# Nanobody swaps against a Bacteroidota RES domain protein

The target is a RES domain-containing protein from Bacteroidota, possibly a single domain of it. The binding site combines a stretch of strand with neighbouring strand and loop residues.

Target sequence: MILYHLDKWKYKEVWPPEGSLFADGRWNKPGQWVIYASPTISLAKLEILANESNLPVKRVCMTIEIAEKVDVFEVTQKDLPANWMEKPSPGSLIDYTKQFIESGSILMQVPSAQSYREQNYLINVRHPEFQKKVRLLDVSAEPFDIRLK

Starting nanobody: QVQLQESGGGLVQAGGSLTLSCAVSGLTFSKFSMGWFRQAPGKEREFVAAITRSGFLTYYTDSVKGRFTISRDNAKNTVFLQMNSLKPEDTAVYYCAAARQVILPPRIRPEKYDYWGQGTQVTVSS

A model of the two together, with the target as the first chain:
Amino acid sequence: MILYHLDKWKYKEVWPPEGSLFADGRWNKPGQWVIYASPTISLAKLEILANESNLPVKRVCMTIEIAEKVDVFEVTQKDLPANWMEKPSPGSLIDYTKQFIESGSILMQVPSAQSYREQNYLINVRHPEFQKKVRLLDVSAEPFDIRLK
Amino acid sequence: QVQLQESGGGLVQAGGSLTLSCAVSGLTFSKFSMGWFRQAPGKEREFVAAITRSGFLTYYTDSVKGRFTISRDNAKNTVFLQMNSLKPEDTAVYYCAAARQVILPPRIRPEKYDYWGQGTQVTVSS
């Protein structure tokens, strides 16, 4: 399975990405080492655009390969509170990431707040098999067209 | 069968230049990150330079920055190392290597690479 993670240009040589160690996201508290990744570059771009008030400066795209046989911790919309897509998101979403990490799964599949019929993924960097099952295939420039503002 | 074949090594005076080439067959070259390593007698194999499959990132060990340039030609299945301002301490056997994944500093180690060439000797005289 191929996933995509967009990051700031200054982090183009940082693997694994460290952003979740220092900042909260919809699904994580600071210190939970997870990678947010999307199944398409277009969905990854939507996630960036939704969280940025200005058109993002050029980003890098990390192309990530996940081994074929990995356990997936699945979160579906019916598991979530009605307001889960709001900003700020409900604090209870963090509990799913705690359960995910404790489950021994390497991936958590979550609904996208930007495209509710599509899914995003969190990758557990501290998983014992991370180095074996998660591979960085490429790093490339990912420009944002000026018309996306 | 995967083969990596280095060429372009030899004897050169200090301050001189050499271009190493590595021809690759038996794999889809455009899907691989490429690297150059070197090994001097009595030393461990050390990282020199690497390039991502697209060529977007290149990175170098500190001792060769500004003197060496890695490049690739995906149409010719070849990776190159341009070595300028050569020093006697650059004397080593140079190996090209291929990996399906990008390996970034500080985690670059020989065991992360899947395929290796047989090496080419570079000797820099003072």

Numbering is sequential along each chain. The target's strands contribute Arg135 through Ala141, Val60 and Glu65, and its loops add Trp9, Lys12, Glu13 and Trp15. The nanobody meets them mainly with its CDR2 and CDR3 loops.

All structures and outcomes here are computed, not measured. Each variant carries swaps in the nanobody and is compared with the current lead, initially the starting design.

## CDR2 and its surroundings

In which direction do serine 33 to alanine and leucine 57 to arginine push predicted binding? Sharply downward. Ser33, in CDR1, only grazes target Leu137, while Leu57, in CDR2, rests against target Lys12, Glu13 and Val139. The variant cannot be placed reliably. An arginine beside that lysine may be unwelcome, but either swap could be responsible.

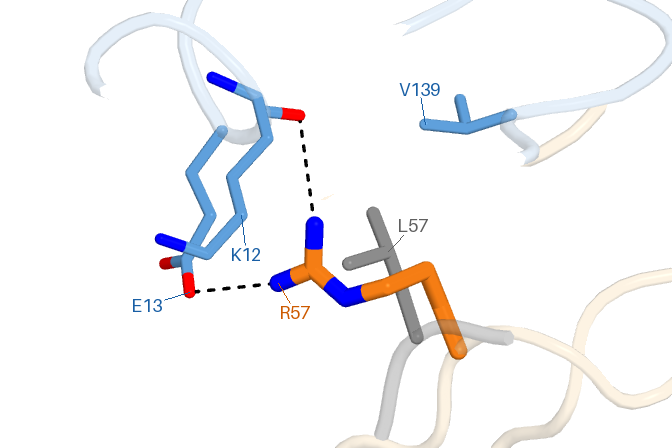
Leucine 57 to arginine near target Lys12, Glu13 and Val139, with the old side chain gray, the new one orange and target residues blue. Dashes in these pictures mark polar contacts in a single prediction; some don't hold up in repeat predictions, and the text doesn't count them.

Does predicted binding rise after threonine 52 to asparagine and threonine 58 to isoleucine? Yes, and this variant becomes the current lead. Thr52 only brushes the target, whereas Asn52 hydrogen-bonds to target Asp138 and the Val139 backbone. Position 58 loses its faint touch on target Glu13, and Leu57 also leaves that residue. The new bonds are a plausible explanation, though the swaps come as a pair.

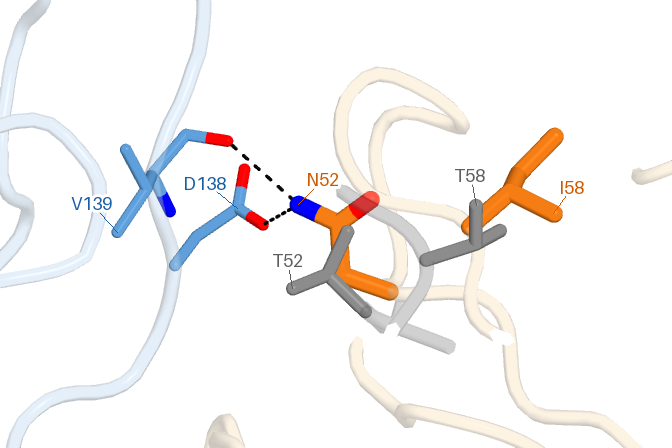
Threonine 52 to asparagine and threonine 58 to isoleucine, with target Asp138 and Val139.

What is the call on serine 54 to glutamine: keep, cut or indifferent? Cut; predicted binding worsens greatly. Ser54 hydrogen-bonds to target Asp138 and the Val139 backbone, but with glutamine no dependable binding mode emerges. The longer side chain may not fit so near the strand.

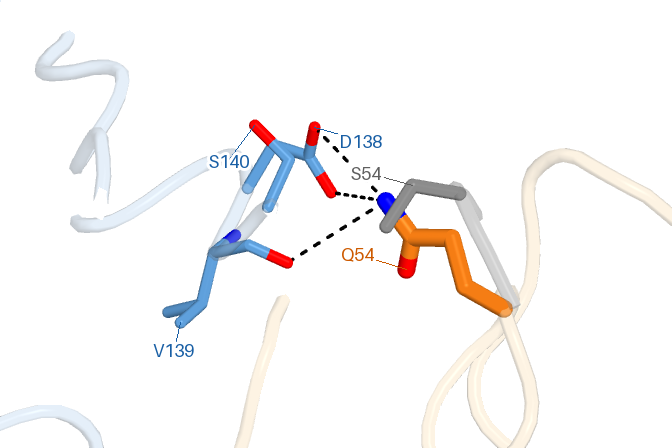
Serine 54 to glutamine, with target Asp138, Val139 and Ser140.

Is modelled binding preserved, improved or reduced following asparagine 52 to tyrosine and arginine 53 to leucine? Greatly reduced. The swaps remove both Asn52's hydrogen bonds and Arg53's salt bridge to target Asp138, and the complex becomes uncertain. Larger or greasier groups probably suit this carboxylate poorly.

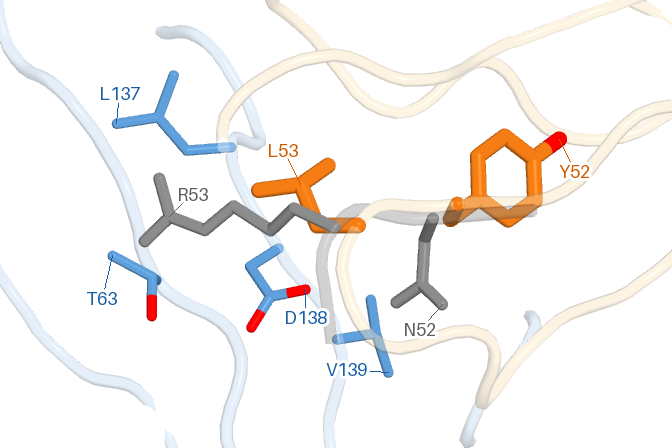
Asparagine 52 to tyrosine and arginine 53 to leucine, with target Leu137, Asp138 and Val139.

## CDR3 along the target strand

Which way does isoleucine 103 to proline move predicted binding? Upward, making this the current lead. Neither residue touches the target consistently, but neighbouring Val102 gains a backbone hydrogen bond and packing with target Leu137. Proline restricts the backbone and may hold CDR3 in a shape that pairs with the strand. The gain comes despite the loss of Arg53's salt bridge and both Ser54 hydrogen bonds.

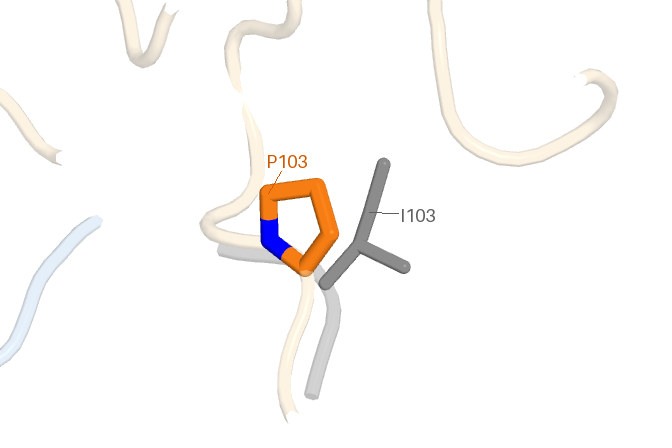
Isoleucine 103 to proline, with no target residue near enough to draw.

Does computed binding rise with arginine 100 to leucine and valine 102 to isoleucine? No, it falls. Position 100 trades a salt bridge with target Glu65 for contact with target Leu137. Ile102 keeps valine's packing partners and its backbone bond to target Leu136, but loses the one to Leu137. Either loss could matter.

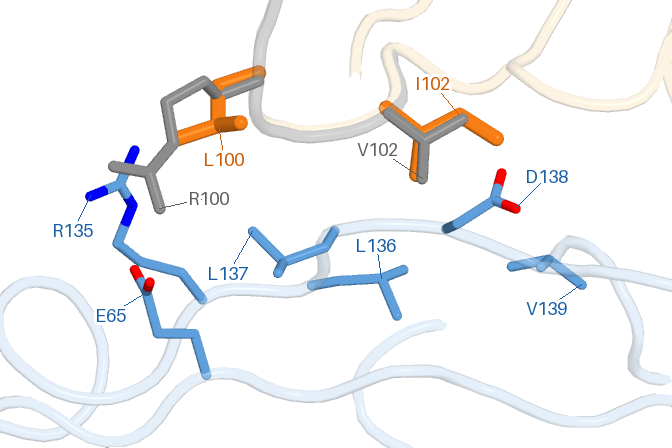
Arginine 100 to leucine and valine 102 to isoleucine, with target Glu65 and Arg135 through Val139.

## Around target Asp138

Keep, cut or indifferent for arginine 53 to lysine? Cut; predicted binding is much worse. Both side chains lie against target Asp138, and lysine adds a hydrogen bond to the target's Leu137 backbone. However, the nanobody's Val102 loses its own bond to that backbone. Positive charge alone seems insufficient, and arginine's broad, flat tip may fit better.

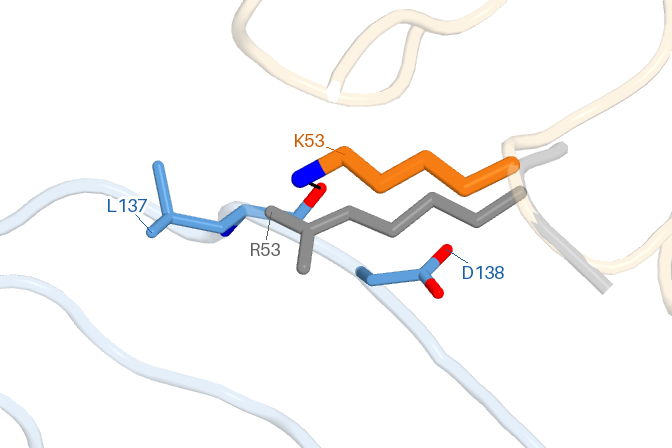
Arginine 53 to lysine, with target Leu137 and Asp138.

Do asparagine 52 to threonine and serine 54 to asparagine preserve, improve or reduce predicted binding? They reduce it. Thr52 merely skims target Asp138 and Val139, where asparagine makes hydrogen bonds. Asn54 adds only a faint touch on target Ser140, and Val102 loses its bond to target Leu137. This fits a role for the amide at 52, without isolating it.

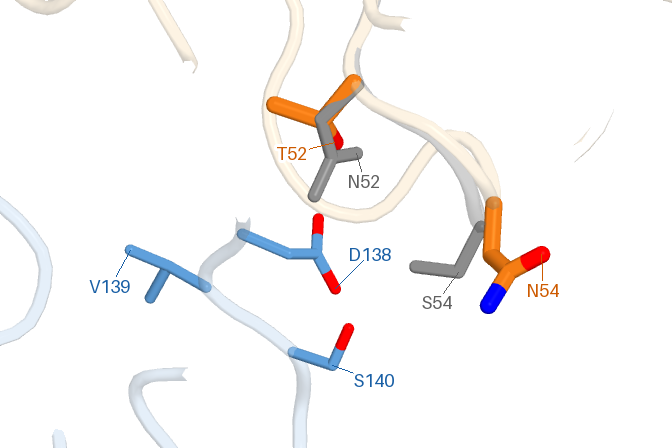
Asparagine 52 to threonine and serine 54 to asparagine, with target Asp138, Val139 and Ser140.

In which direction do asparagine 52 to tyrosine and serine 54 to threonine push modelled binding? Steeply downward. Asn52's hydrogen bonds are given up, Ser54 has no lasting contact to lose, and the variant finds no convincing placement. Both variants carrying Tyr52 behave this way, suggesting that the ring is too bulky, though it is never tested alone.

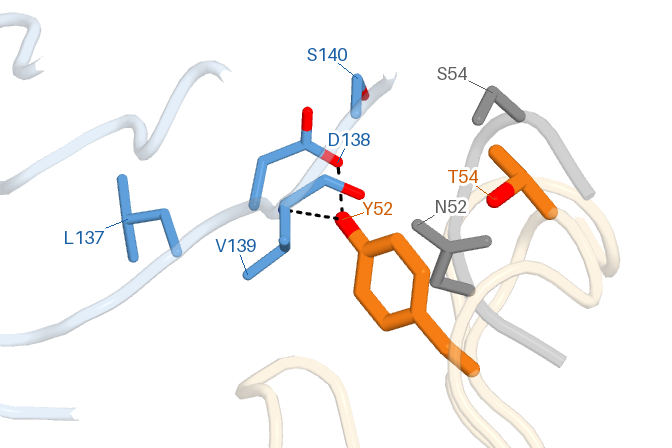
Asparagine 52 to tyrosine and serine 54 to threonine, with target Leu137 through Ser140.

Does predicted binding rise after valine 102 to tryptophan? No, it falls a long way. Valine nestles against target Leu136, Leu137 and Asp138, with backbone bonds to both leucines. Tryptophan retains only the bond to Leu136, while the nanobody's Leu104 shifts from target Glu13 to Trp15 and Leu136. The large ring appears to displace CDR3.

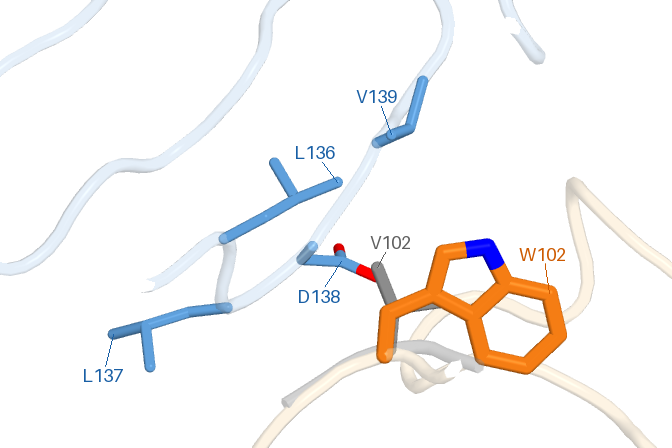
Valine 102 to tryptophan, with target Leu136 through Val139.

What is the call on serine 54 to leucine? Cut; predicted binding drops heavily, and the nanobody's position becomes uncertain. Ser54 makes no regular contact in the current lead, so lost bonds do not explain this. As with glutamine, space may be the problem, perhaps worsened by a greasy group near target Asp138.

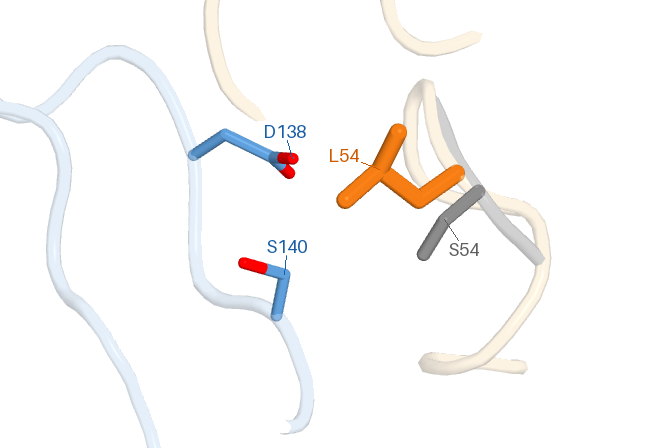
Serine 54 to leucine, laid onto the earlier design's pose, with target Asp138 and Ser140.

## The patch around target Trp9 and Val60

Is predicted binding preserved, improved or reduced following phenylalanine 56 to leucine? Strongly reduced. The CDR2 ring spans target Trp9, Lys12, Val60, Val139, Ser140 and Ala141, while leucine reaches only Trp9, Val139 and Ser140. Ser54 gains contacts with the strand, but Val102 loses its bond to target Leu137 and Leu104 leaves target Glu13. A smaller hydrophobic group seems unable to cover this patch.

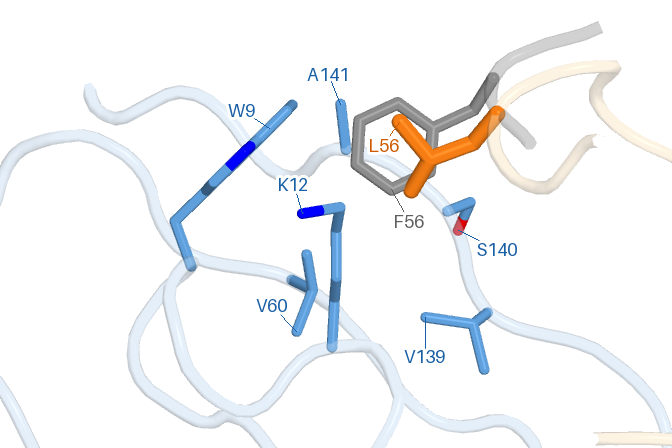
Phenylalanine 56 to leucine, with target Trp9, Lys12, Val60 and Val139 through Ala141.

Which way does phenylalanine 56 to histidine move computed binding? Far downward. Histidine touches only target Ser140 and Ala141, hydrogen-bonding to the latter's backbone. Neither that bond nor Arg53's restored salt bridge compensates. Together with leucine, this suggests that the patch needs both breadth and nonpolar character.

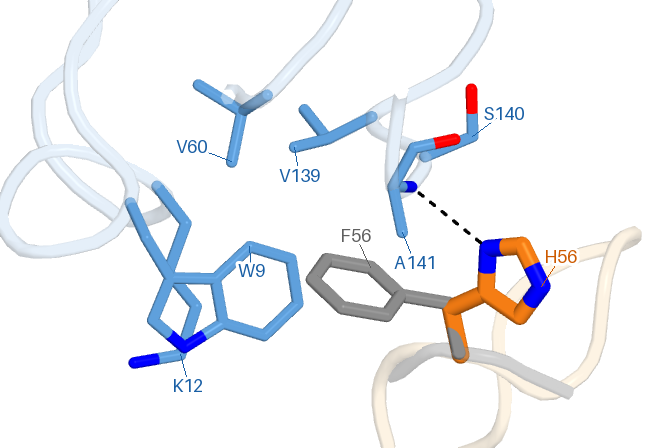
Phenylalanine 56 to histidine, with target Trp9, Lys12, Val60 and Val139 through Ala141.

## Polar side chains in CDR3 and CDR2

Does predicted binding rise after arginine 107 to glutamine? Yes, and this variant becomes the current lead. The swap removes a positive charge from CDR3, but neither residue holds a contact with the target. The contacts do not explain the gain.

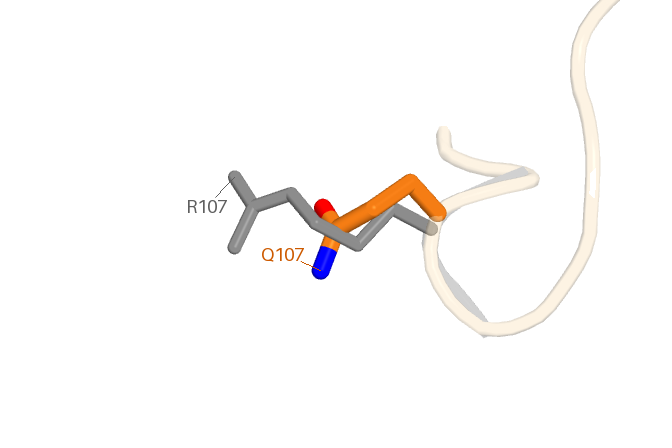
Arginine 107 to glutamine, with no target residue near enough to draw.

Keep, cut or indifferent for asparagine 52 to serine? Cut; predicted binding worsens. Serine only grazes target Asp138 and Val139. Ser54 picks up hydrogen bonds to both, without making up the difference. This lone swap supports the idea that asparagine's reach and amide group suit position 52.

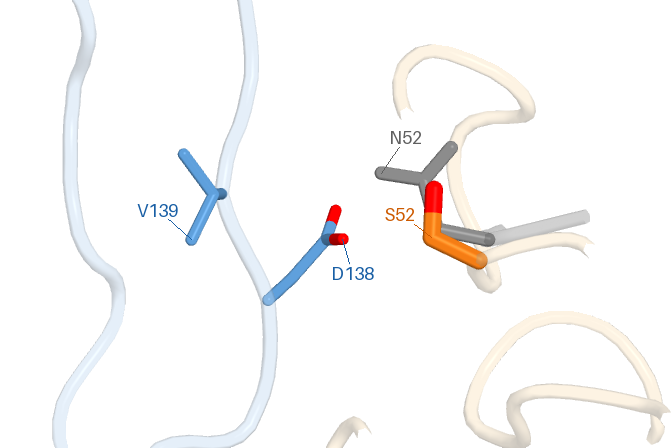
Asparagine 52 to serine, with target Asp138 and Val139.

Is modelled binding preserved, improved or reduced following arginine 53 to glutamate? Severely reduced. In the current lead, Arg53 forms a salt bridge with target Asp138. Glutamate still lies against that residue but brings two negative charges together, so repulsion probably replaces attraction.

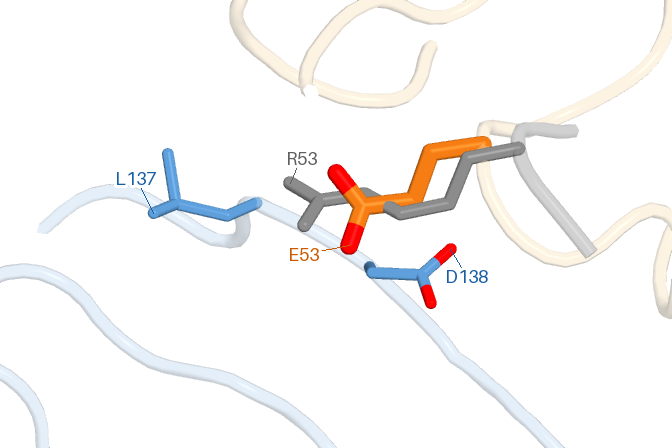
Arginine 53 to glutamate, with target Leu137 and Asp138.

In which direction does tyrosine 59 to alanine push predicted binding? Sharply downward. Tyr59, in CDR2, leans on target Glu13 and hydrogen-bonds to it, while alanine does neither. Val102 also loses its packing against target Leu137, and the nanobody's Arg100 comes close to the like-charged target Arg135. The tyrosine may therefore help orient the whole nanobody.

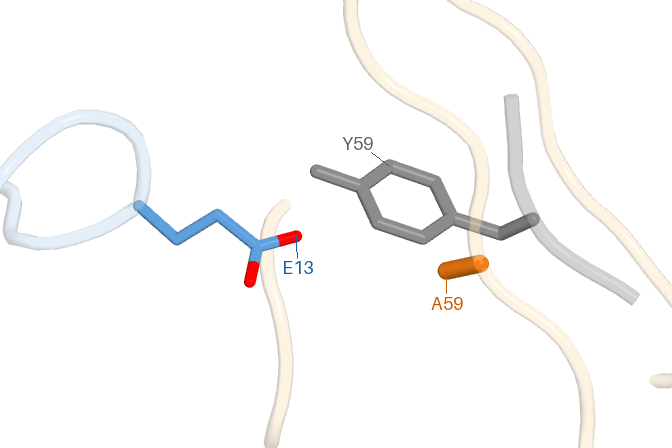
Tyrosine 59 to alanine, with target Glu13.

## The whole interface

The best design carries threonine 52 to asparagine, threonine 58 to isoleucine, isoleucine 103 to proline and arginine 107 to glutamine. It is predicted to bind far better than the starting nanobody, with a confidently modelled interface.

Final nanobody: QVQLQESGGGLVQAGGSLTLSCAVSGLTFSKFSMGWFRQAPGKEREFVAAINRSGFLIYYTDSVKGRFTISRDNAKNTVFLQMNSLKPEDTAVYYCAAARQVPLPPQIRPEKYDYWGQGTQVTVSS

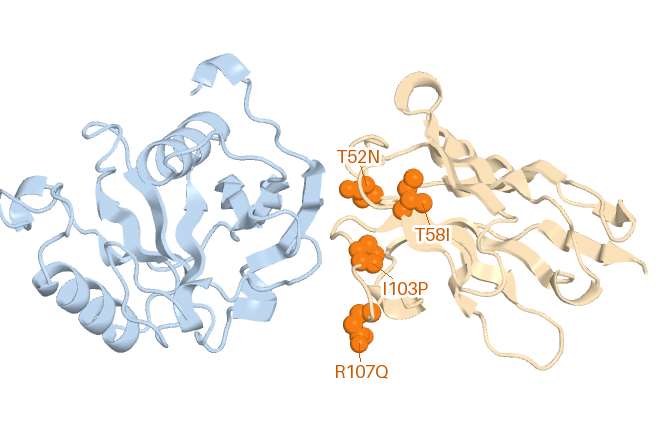
The final complex, with the target pale blue, the nanobody pale orange and side chains that differ from the start as orange spheres.

The predictions favor a binder that surrounds target Asp138 with an amide at 52 and arginine at 53, beside a small serine at 54. They favor a broad nonpolar ring at 56 for the Trp9 and Val60 patch, and tyrosine at 59 for target Glu13. In CDR3, they favor compact Val102 pairing its backbone with target Leu136 and Leu137, followed by proline at 103, with glutamine preferred to arginine at 107. Leu57 and Arg100 also contact the target, but are changed only in paired swaps, so their individual importance is less certain.

The predictions argue against bulky side chains at 52, 54 and 102, lysine or a negative charge at 53, a smaller or more polar residue at 56, and removing the ring at 59.